Student: The target is prefoldin subunit beta, an archaeal protein, with this sequence: MEVSKELSKKIEELRILEVNSNNFLMQRQSFQVELNEIINAIEEVKKSSGDVYKVSSNIMLKADKSLILNELQEKKKLLEIKVNSIEKQENILEEKAERLRKEVNTEITKK
The starting antibody, each chain numbered straight through from its first residue, is: VH: EVHLVESGGGLVQPGRSLRLSCAASGFSLSYKNMHWVRQAPGKGLEWVSDINALNGKPGYADSVKGRFTVSRDNAKNSLYLQMNSLRGEDTAIYYCAKGMSMLNRLFGGGMDVWGQGTTVTVSS VL: DIQMTQSPILLSASVGDRVTITCRASQSVSKYLNWYQQRTNGSPRLLIYAASKLHSGVPSRFSGSGSGTDFTLTINSLQPDDEADYYCQQNYLFYPITFGAGTRLEIK

Predicted complex (target, then binder):
Amino acid sequence: MEVSKELSKKIEELRILEVNSNNFLMQRQSFQVELNEIINAIEEVKKSSGDVYKVSSNIMLKADKSLILNELQEKKKLLEIKVNSIEKQENILEEKAERLRKEVNTEITKK
Amino acid sequence: EVHLVESGGGLVQPGRSLRLSCAASGFSLSYKNMHWVRQAPGKGLEWVSDINALNGKPGYADSVKGRFTVSRDNAKNSLYLQMNSLRGEDTAIYYCAKGMSMLNRLFGGGMDVWGQGTTVTVSS
Amino acid sequence: DIQMTQSPILLSASVGDRVTITCRASQSVSKYLNWYQQRTNGSPRLLIYAASKLHSGVPSRFSGSGSGTDFTLTINSLQPDDEADYYCQQNYLFYPITFGAGTRLEIK
């Protein structure tokens, strides 16, 4: 019949944390796809024994292998930072949810 | 107490079908990541399938895609694995497992509750 | 697919020893790495989740470490009941979920 205002507020907070966490998760998945593409490109360039080309404005241009590898490594670093940053935010939310679940369980089971 | 009990294993010929069941007690499986994991004789563990808590969509290992279908029945609190076009390499003990409850409904923690397994043998 | 490589395949040790089992992922799985124990004729049992978090009811002599591609499970002060197969498993971002091939721990 009566659910305490505090219990209801905590349950709603858990729901909001779940929504936010899964939004972060989907962002992290998207950046990880991009990161995987960069990792694959780096490996392909390293395996190349001949000339390397890049597409610029729909034109294929001969490129310096060393410069291309440098650009790809820089992009890799930026994507790794993005993925790691989002993951840290997810972990913060998970830790908050863990504490909140314990509080809710204590209120439900008190005698 | 939380329990998972698998059933429905047996000896079948290649090309035939079999349906495995996993009955859950002590929790509702409606909001859990639920998994099928198999272990061939003398071999390691191989993930087969799950039902994802985030979106309710199933996942499958490439080796079983198109042949196996995972489903759940909330009224019976049970997980099922329909296995069609069975092959010799599907011979294994099949375990039902529950994923930990986490905010991350796709990748949470590990599989914290396991059944005893049910044996499927595919032999001509 | 992310391949998980465990070593050693077979480990023999004595009660009281400190043993280490390693798991290497073919690409980063961050900290989404779990460890399981399976005794002879038993079902798998979760030991460690999220690389280093001890699951409820697991003795504190078990510990996990690592992030990215390289992970270890450590058993301090080996007990007779620790004789089992040990598996690592990743669940990072995309299907499929994959397990290592296992490490058998034998007690002398």
The complex structures are computed predictions, and the binding effects are judged from them; nothing here is measured.

Student: Round 1 makes two changes in the heavy chain, p.Tyr31Glu/p.Met102Ile, one in CDR-H1 and one in CDR-H3. How does the pair fare?

Tutor: It ranks better than the starting design, so both changes carry forward into the template. Heavy Tyr31 has no steady contact with the target, while Glu31 packs against target Arg101 and hydrogen-bonds to Asn105. Heavy Met102 packs on Glu94; Ile102 packs on Ala97, Glu98 and Arg101, and its backbone hydrogen-bonds to Glu94. An acid beside a basic arginine is probably favorable, but the whole pose shifts and the changes come together, so neither earns the credit alone. Heavy Lys32 also gains a salt bridge with target Glu98.

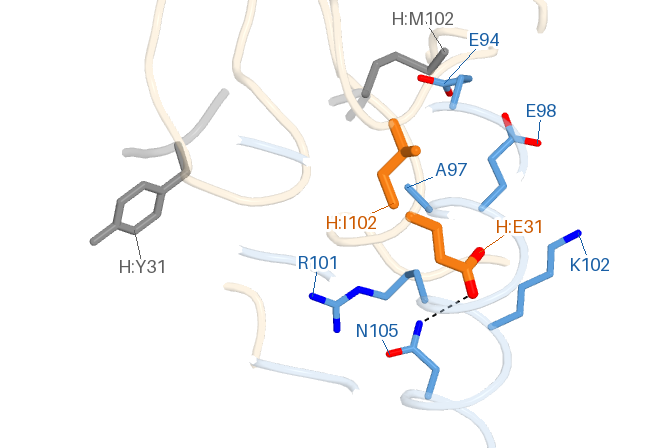
Heavy p.Tyr31Glu/p.Met102Ile, with the old side chains in gray, the new ones in orange, and target residues including Glu94, Glu98, Arg101 and Asn105 in blue. The close-ups each come from a single predicted structure, whose polar contacts are dashed; the description keeps to bonds found in a majority of the models.

Student: Round 2 stays in CDR-H3 with heavy p.Ser101Ala/p.Ile102Phe. What does a bigger, aromatic residue at 102 do?

Tutor: Predicted binding is essentially unchanged, and the template stays as it is. Phe102 keeps the contacts of Ile102 and adds packing on target Leu14, but heavy Ser30 loses its packing on Arg101. Those may offset each other. Position 101 says little, since both serine and alanine only graze the target.

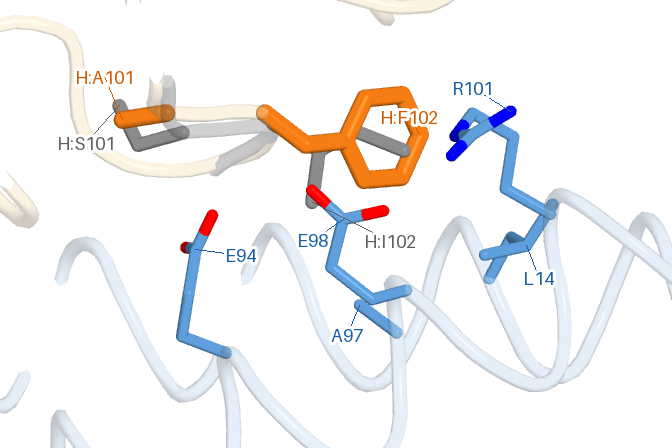
Heavy p.Ser101Ala/p.Ile102Phe, with target Leu14, Glu94, Ala97, Glu98 and Arg101.

Student: Round 3 changes both chains: heavy p.Asn55Tyr in CDR-H2 and light p.Phe94Ile in CDR-L3. Is that tolerated?

Tutor: No, the pair is predicted to be strongly damaging, and the template is kept. In the template, heavy Asn55 hydrogen-bonds to target Glu18, and light Phe94 packs on Gln29, Gln32 and Val33. The variant's predicted pose is too uncertain to read new contacts from. Isoleucine lacks the flat aromatic ring of phenylalanine, which may matter here, but the blame can't be divided between the two changes.

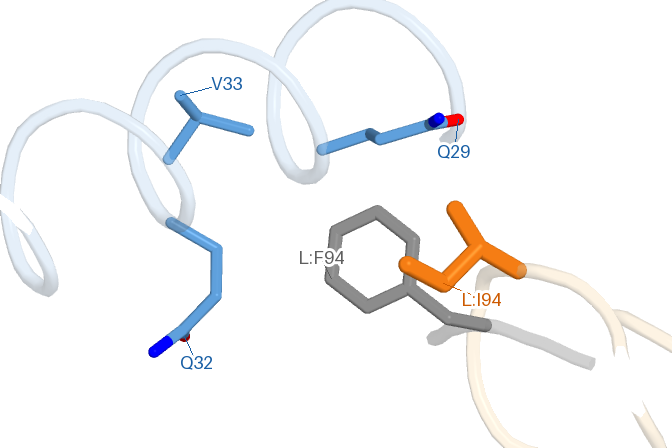
Light p.Phe94Ile, with target Gln29, Gln32 and Val33.

Student: Round 4 returns to CDR-H1 with heavy p.Glu31Ile, alongside light p.Gln27Asn in CDR-L1. Can a greasy side chain replace the acid?

Tutor: This one ranks worse, so Glu31 and Gln27 remain. Ile31 still packs on target Arg101 and adds Val104, but the hydrogen bond to Asn105 becomes mere packing. Nearby, heavy Lys32 swaps its salt bridge with Glu98 for a position close to Arg101, where like charges face each other. Removing the acid's negative charge probably hurts beside that arginine. Light Gln27 only brushes Asn36 to begin with, so its loss looks minor.

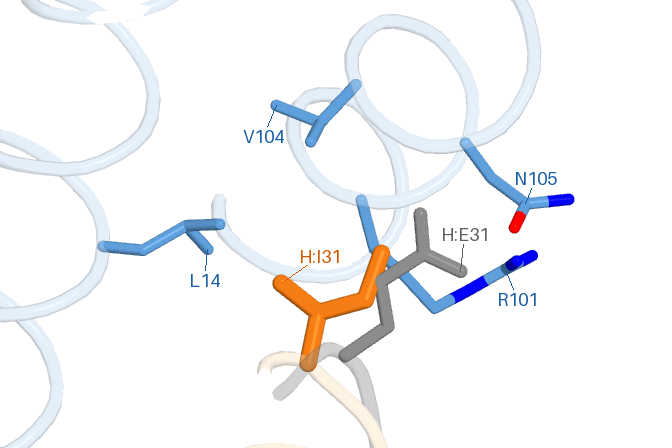
Heavy p.Glu31Ile, with the old binder laid onto the new pose and target Leu14, Arg101, Val104 and Asn105 shown.

Student: In round 5, position 31 becomes leucine and a CDR-H3 methionine becomes tryptophan: heavy p.Glu31Leu/p.Met100Trp. What is the result?

Tutor: The complex is predicted to be heavily destabilized, and the template stands. Leu31 packs only on target Val104, giving up both Arg101 and Asn105. Lys32 again loses Glu98 and ends up near Arg101, as it does with isoleucine at 31. Trp100 finds no steady contact, where Met100 had only faint ones, and light Tyr92 stops packing on Gln32. Loss of the acid is a likely contributor, though tryptophan's bulk could be another.

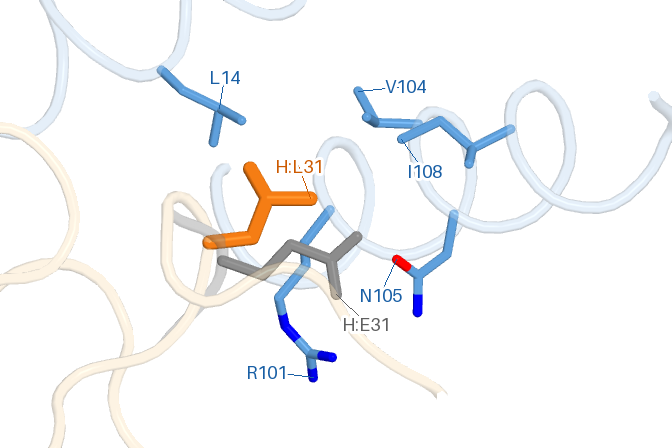
Heavy p.Glu31Leu, with the old binder laid onto the new pose and target residues including Arg101, Val104 and Asn105.

Student: Round 6 is all light chain: p.Gln27Thr/p.Leu93Trp. Does CDR-L3 have room for a tryptophan at 93?

Tutor: Predicted binding is sharply reduced, and the template is unchanged. Light Leu93 packs on target Arg28, Gln29 and Gln32, and its backbone hydrogen-bonds to Gln29. With the variant, no trustworthy pose emerges. Tryptophan is much larger than leucine and may not fit, though Gln27 changes at the same time.

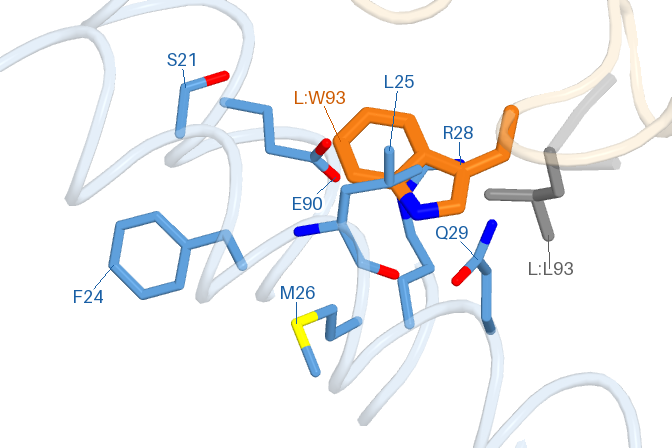
Light p.Leu93Trp, with the variant laid onto the earlier design's pose and target residues including Arg28 and Gln29.

Student: Round 7 pairs heavy p.Leu54Asp in CDR-H2 with light p.Tyr92His in CDR-L3. How do those rank?

Tutor: Far worse, so neither is kept. Heavy Leu54 packs on target Glu18, and an aspartate there would bring one negative charge toward another, a plausible source of trouble. Light Tyr92 packs on and hydrogen-bonds to Gln32. The variant's placement is unreliable, so the prediction can't say which change does the harm.

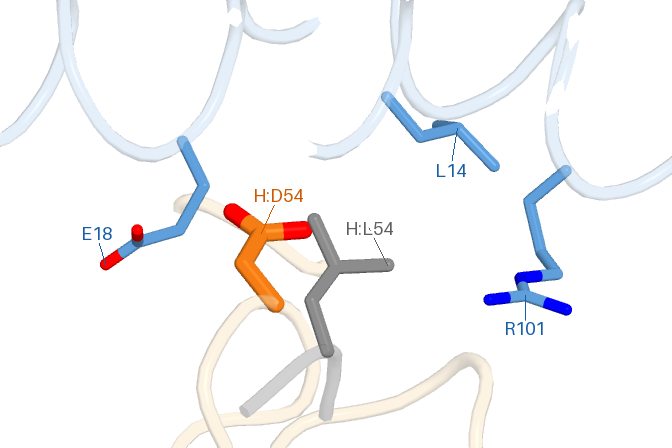
Heavy p.Leu54Asp, with the variant laid onto the earlier design's pose and target Leu14, Glu18 and Arg101 shown.

Student: In round 8, two CDR-H3 residues change, heavy p.Leu103Pro/p.Phe107Trp. What happens?

Tutor: The pair is predicted to be severely damaging, and the template holds. Leu103 sits amid target Glu18, Ser21, Leu93, Glu94 and Ala97, with a backbone hydrogen bond to Glu94; Phe107 packs on Glu90 and Asn91. The model can't settle the variant in a clear position. The extra bulk of tryptophan may be a problem, but proline is an equally open suspect.

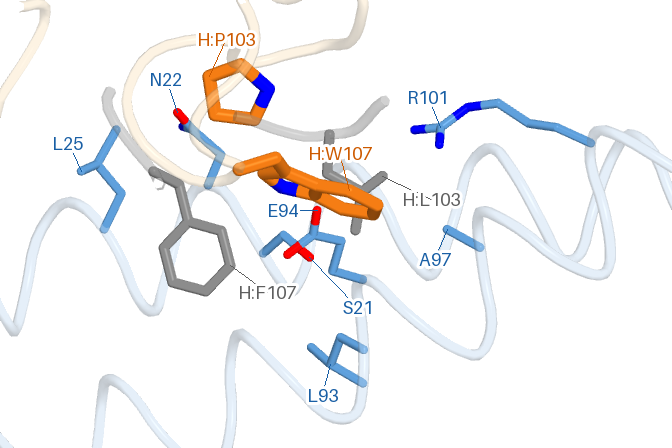
Heavy p.Leu103Pro/p.Phe107Trp, with target residues including Ser21, Leu93, Glu94 and Ala97.

Student: Round 9 combines heavy p.Ser28Ala in CDR-H1 with light p.Phe94Gln. Could a polar side chain suit the glutamines near light 94?

Tutor: Apparently not in this pairing: it ranks far worse and is dropped. Heavy Ser28 barely meets target Asn105, so it has little contact to lose. Light Phe94 has its packing on Gln29, Gln32 and Val33 at stake, and glutamine offers no aromatic ring. That fits the isoleucine result, though both tests carry a second change and neither yields a confident pose.

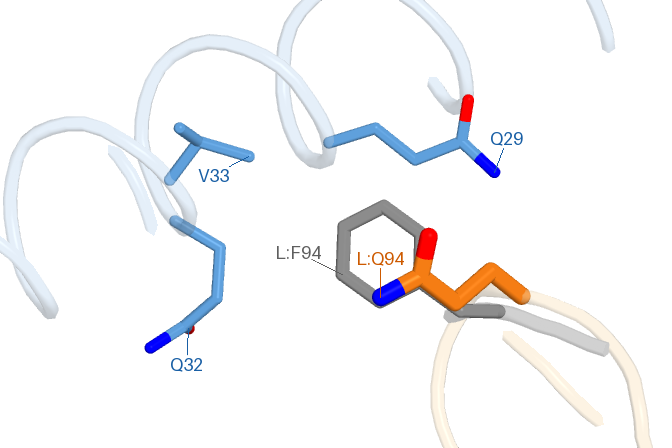
Light p.Phe94Gln, with the variant laid onto the earlier design's pose and target Gln29, Gln32 and Val33 shown.

Student: Round 10 makes heavy p.Ser30Asp/p.Leu103Phe, in CDR-H1 and CDR-H3. What do an added acid and an aromatic do?

Tutor: Together they rank better, and both join the template. Ser30 only packs on target Arg101; Asp30 adds a salt bridge and a backbone hydrogen bond to it, plus a hydrogen bond to Asn105. Phe103 packs on Ser21, Glu94 and Ala97, giving up Glu18, Leu93 and the backbone hydrogen bond to Glu94. Opposite charges at 30 offer a natural reason for the gain, but the pair isn't separated here.

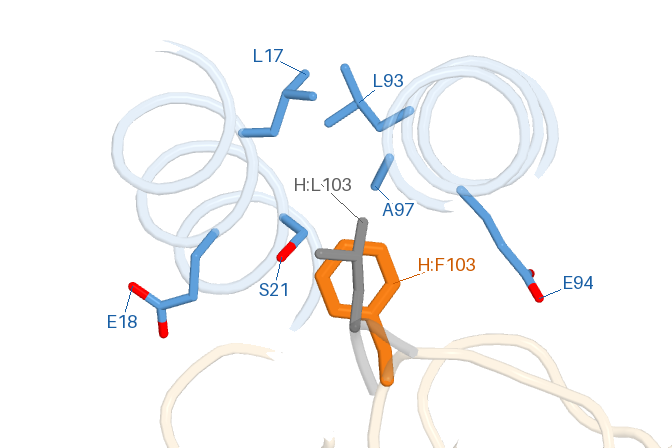
Heavy p.Leu103Phe, with target residues including Glu18, Ser21, Leu93, Glu94 and Ala97.

Student: Round 11 retries phenylalanine at 102 on this new template, with heavy p.Ile102Phe/p.Arg105Thr. Does it fare as before?

Tutor: No, this time the complex is predicted to be greatly destabilized, and Ile102 and Arg105 stay. Phe102 gains target Leu14 but loses Glu98, including the backbone hydrogen bond. The pose shifts, and heavy Asp30 loses its packing on Arg101 and its hydrogen bonds to Arg101 and Asn105. Arg105 barely reaches Gln29, so its own contact explains little. Phenylalanine's size may fit this template less well, but the partner change leaves that unproven.

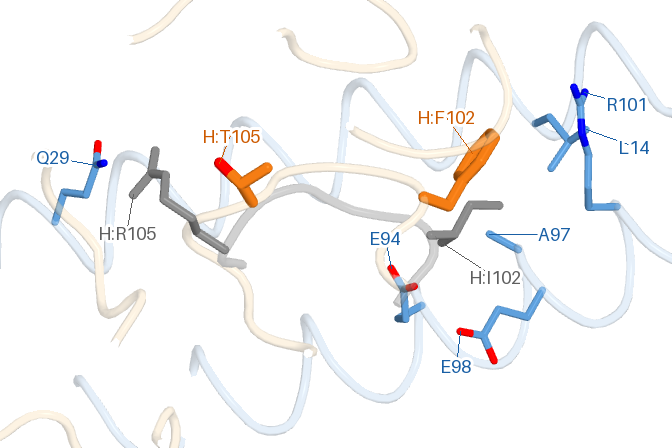
Heavy p.Ile102Phe/p.Arg105Thr, with target residues including Leu14, Gln29, Glu98 and Arg101.

Student: Round 12 puts tryptophan at heavy 107 again, now with a smaller residue in the light chain: heavy p.Phe107Trp/light p.Leu93Val. Is it accepted?

Tutor: It is predicted to be very damaging, and the template remains. Phe107 packs on target Glu90, Asn91 and Glu94, while light Leu93 packs on Arg28, Gln29 and Gln32. Once more the variant lacks a dependable pose. Tryptophan at 107 now fails in two different pairings, which hints that it is too bulky without proving it.

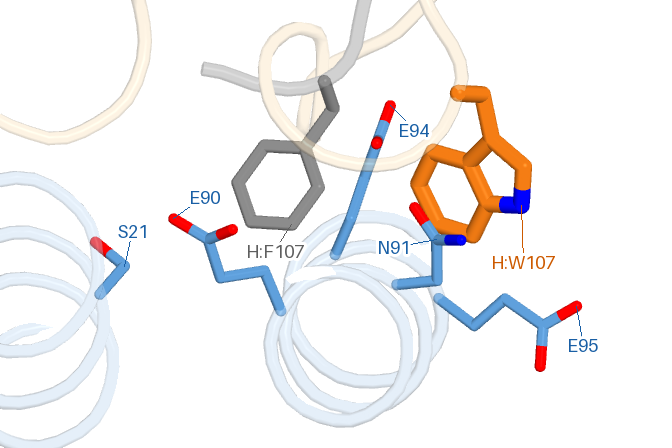
Heavy p.Phe107Trp, with the variant laid onto the earlier design's pose and target residues including Glu90, Asn91 and Glu94.

Student: Round 13 goes smaller at 107 and removes the charge at 30: heavy p.Asp30Thr/p.Phe107Ser. What is the prediction?

Tutor: The pair is tolerated, ranking about level with the template, which is not replaced. Thr30 loses the salt bridge with target Arg101 but keeps the packing and both hydrogen bonds, to Arg101 and Asn105. Ser107 trades packing on Glu90, Asn91 and Glu94 for a hydrogen bond to Glu94. The polar contacts that remain may be enough to compensate.

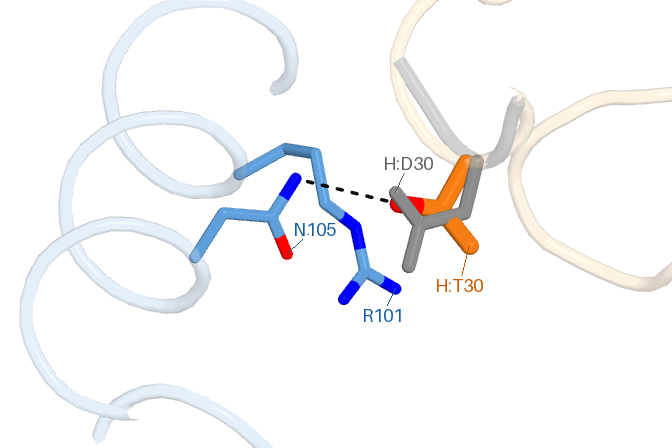
Heavy p.Asp30Thr, with target Arg101 and Asn105.

Student: Round 14 alters neighbors in CDR-H1, heavy p.Asp30Ser/p.Glu31Asp. Does the shorter acid at 31 do the same job?

Tutor: As a pair they rank worse, so the template keeps Asp30 and Glu31. Ser30 barely touches target Arg101. Asp31 holds Arg101 and Asn105, even forming a salt bridge with Arg101, but loses the one Glu31 makes with Lys102, perhaps because it is shorter. Elsewhere, heavy Leu54 lets go of Leu14, and Leu106 loses Leu25 and its backbone hydrogen bond to Arg28.

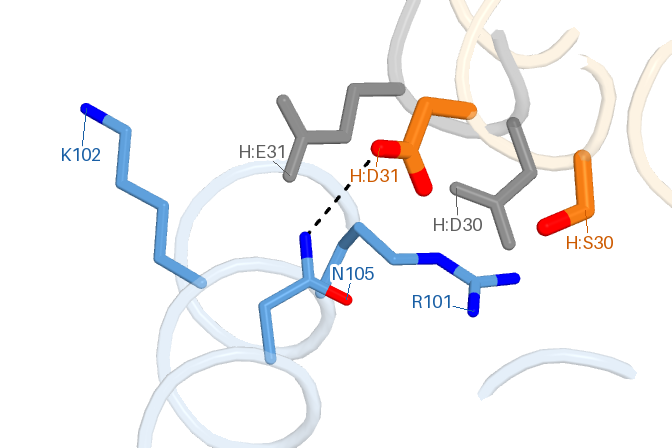
Heavy p.Asp30Ser/p.Glu31Asp, with target Arg101, Lys102 and Asn105.

Student: Which design is best overall?

Tutor: It is the template from round 10, carrying heavy p.Ser30Asp/p.Tyr31Glu/p.Met102Ile/p.Leu103Phe. It ranks far better than the start, with a confident predicted interface: VH: EVHLVESGGGLVQPGRSLRLSCAASGFSLDEKNMHWVRQAPGKGLEWVSDINALNGKPGYADSVKGRFTVSRDNAKNSLYLQMNSLRGEDTAIYYCAKGMSIFNRLFGGGMDVWGQGTTVTVSS VL: DIQMTQSPILLSASVGDRVTITCRASQSVSKYLNWYQQRTNGSPRLLIYAASKLHSGVPSRFSGSGSGTDFTLTINSLQPDDEADYYCQQNYLFYPITFGAGTRLEIK

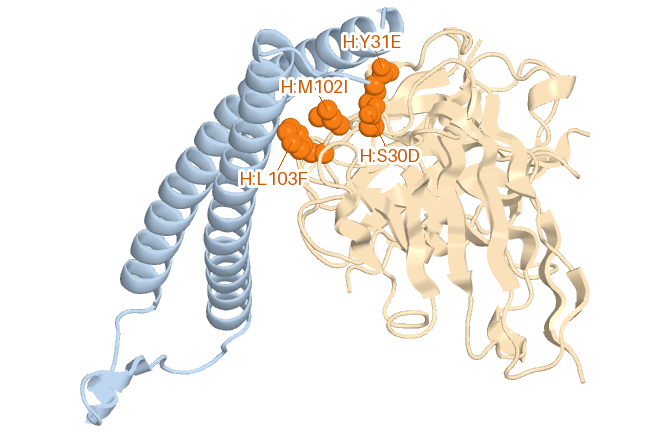
The whole final complex, with the target in pale blue, the binder in pale orange, and the side chains that differ from the start as orange spheres.

Student: So what does this target want from a binder?

Tutor: The predictions favor matching its charges. Near target Arg101, Lys102 and Asn105, heavy 31 does best as glutamate; isoleucine and leucine both rank worse in their pairings. Heavy 30 suits a polar residue that keeps hold of Arg101 and Asn105: aspartate or threonine, with serine less convincing. Heavy Lys32 complements Glu98.

In CDR-H3, isoleucine at 102 is the safer choice, since phenylalanine's result depends on its surroundings. Phenylalanine at 103 sits well against Ser21, Glu94 and Ala97. Position 107 accepts phenylalanine or serine, but tryptophan is best avoided.

Around target Gln29, Gln32 and Val33, the predictions favor keeping light Phe94, and also Leu93 and Tyr92, whose replacements all fail, though always alongside another change. The same caution covers heavy Leu54 and Asn55 beside Glu18, where an added acid looks especially unwise.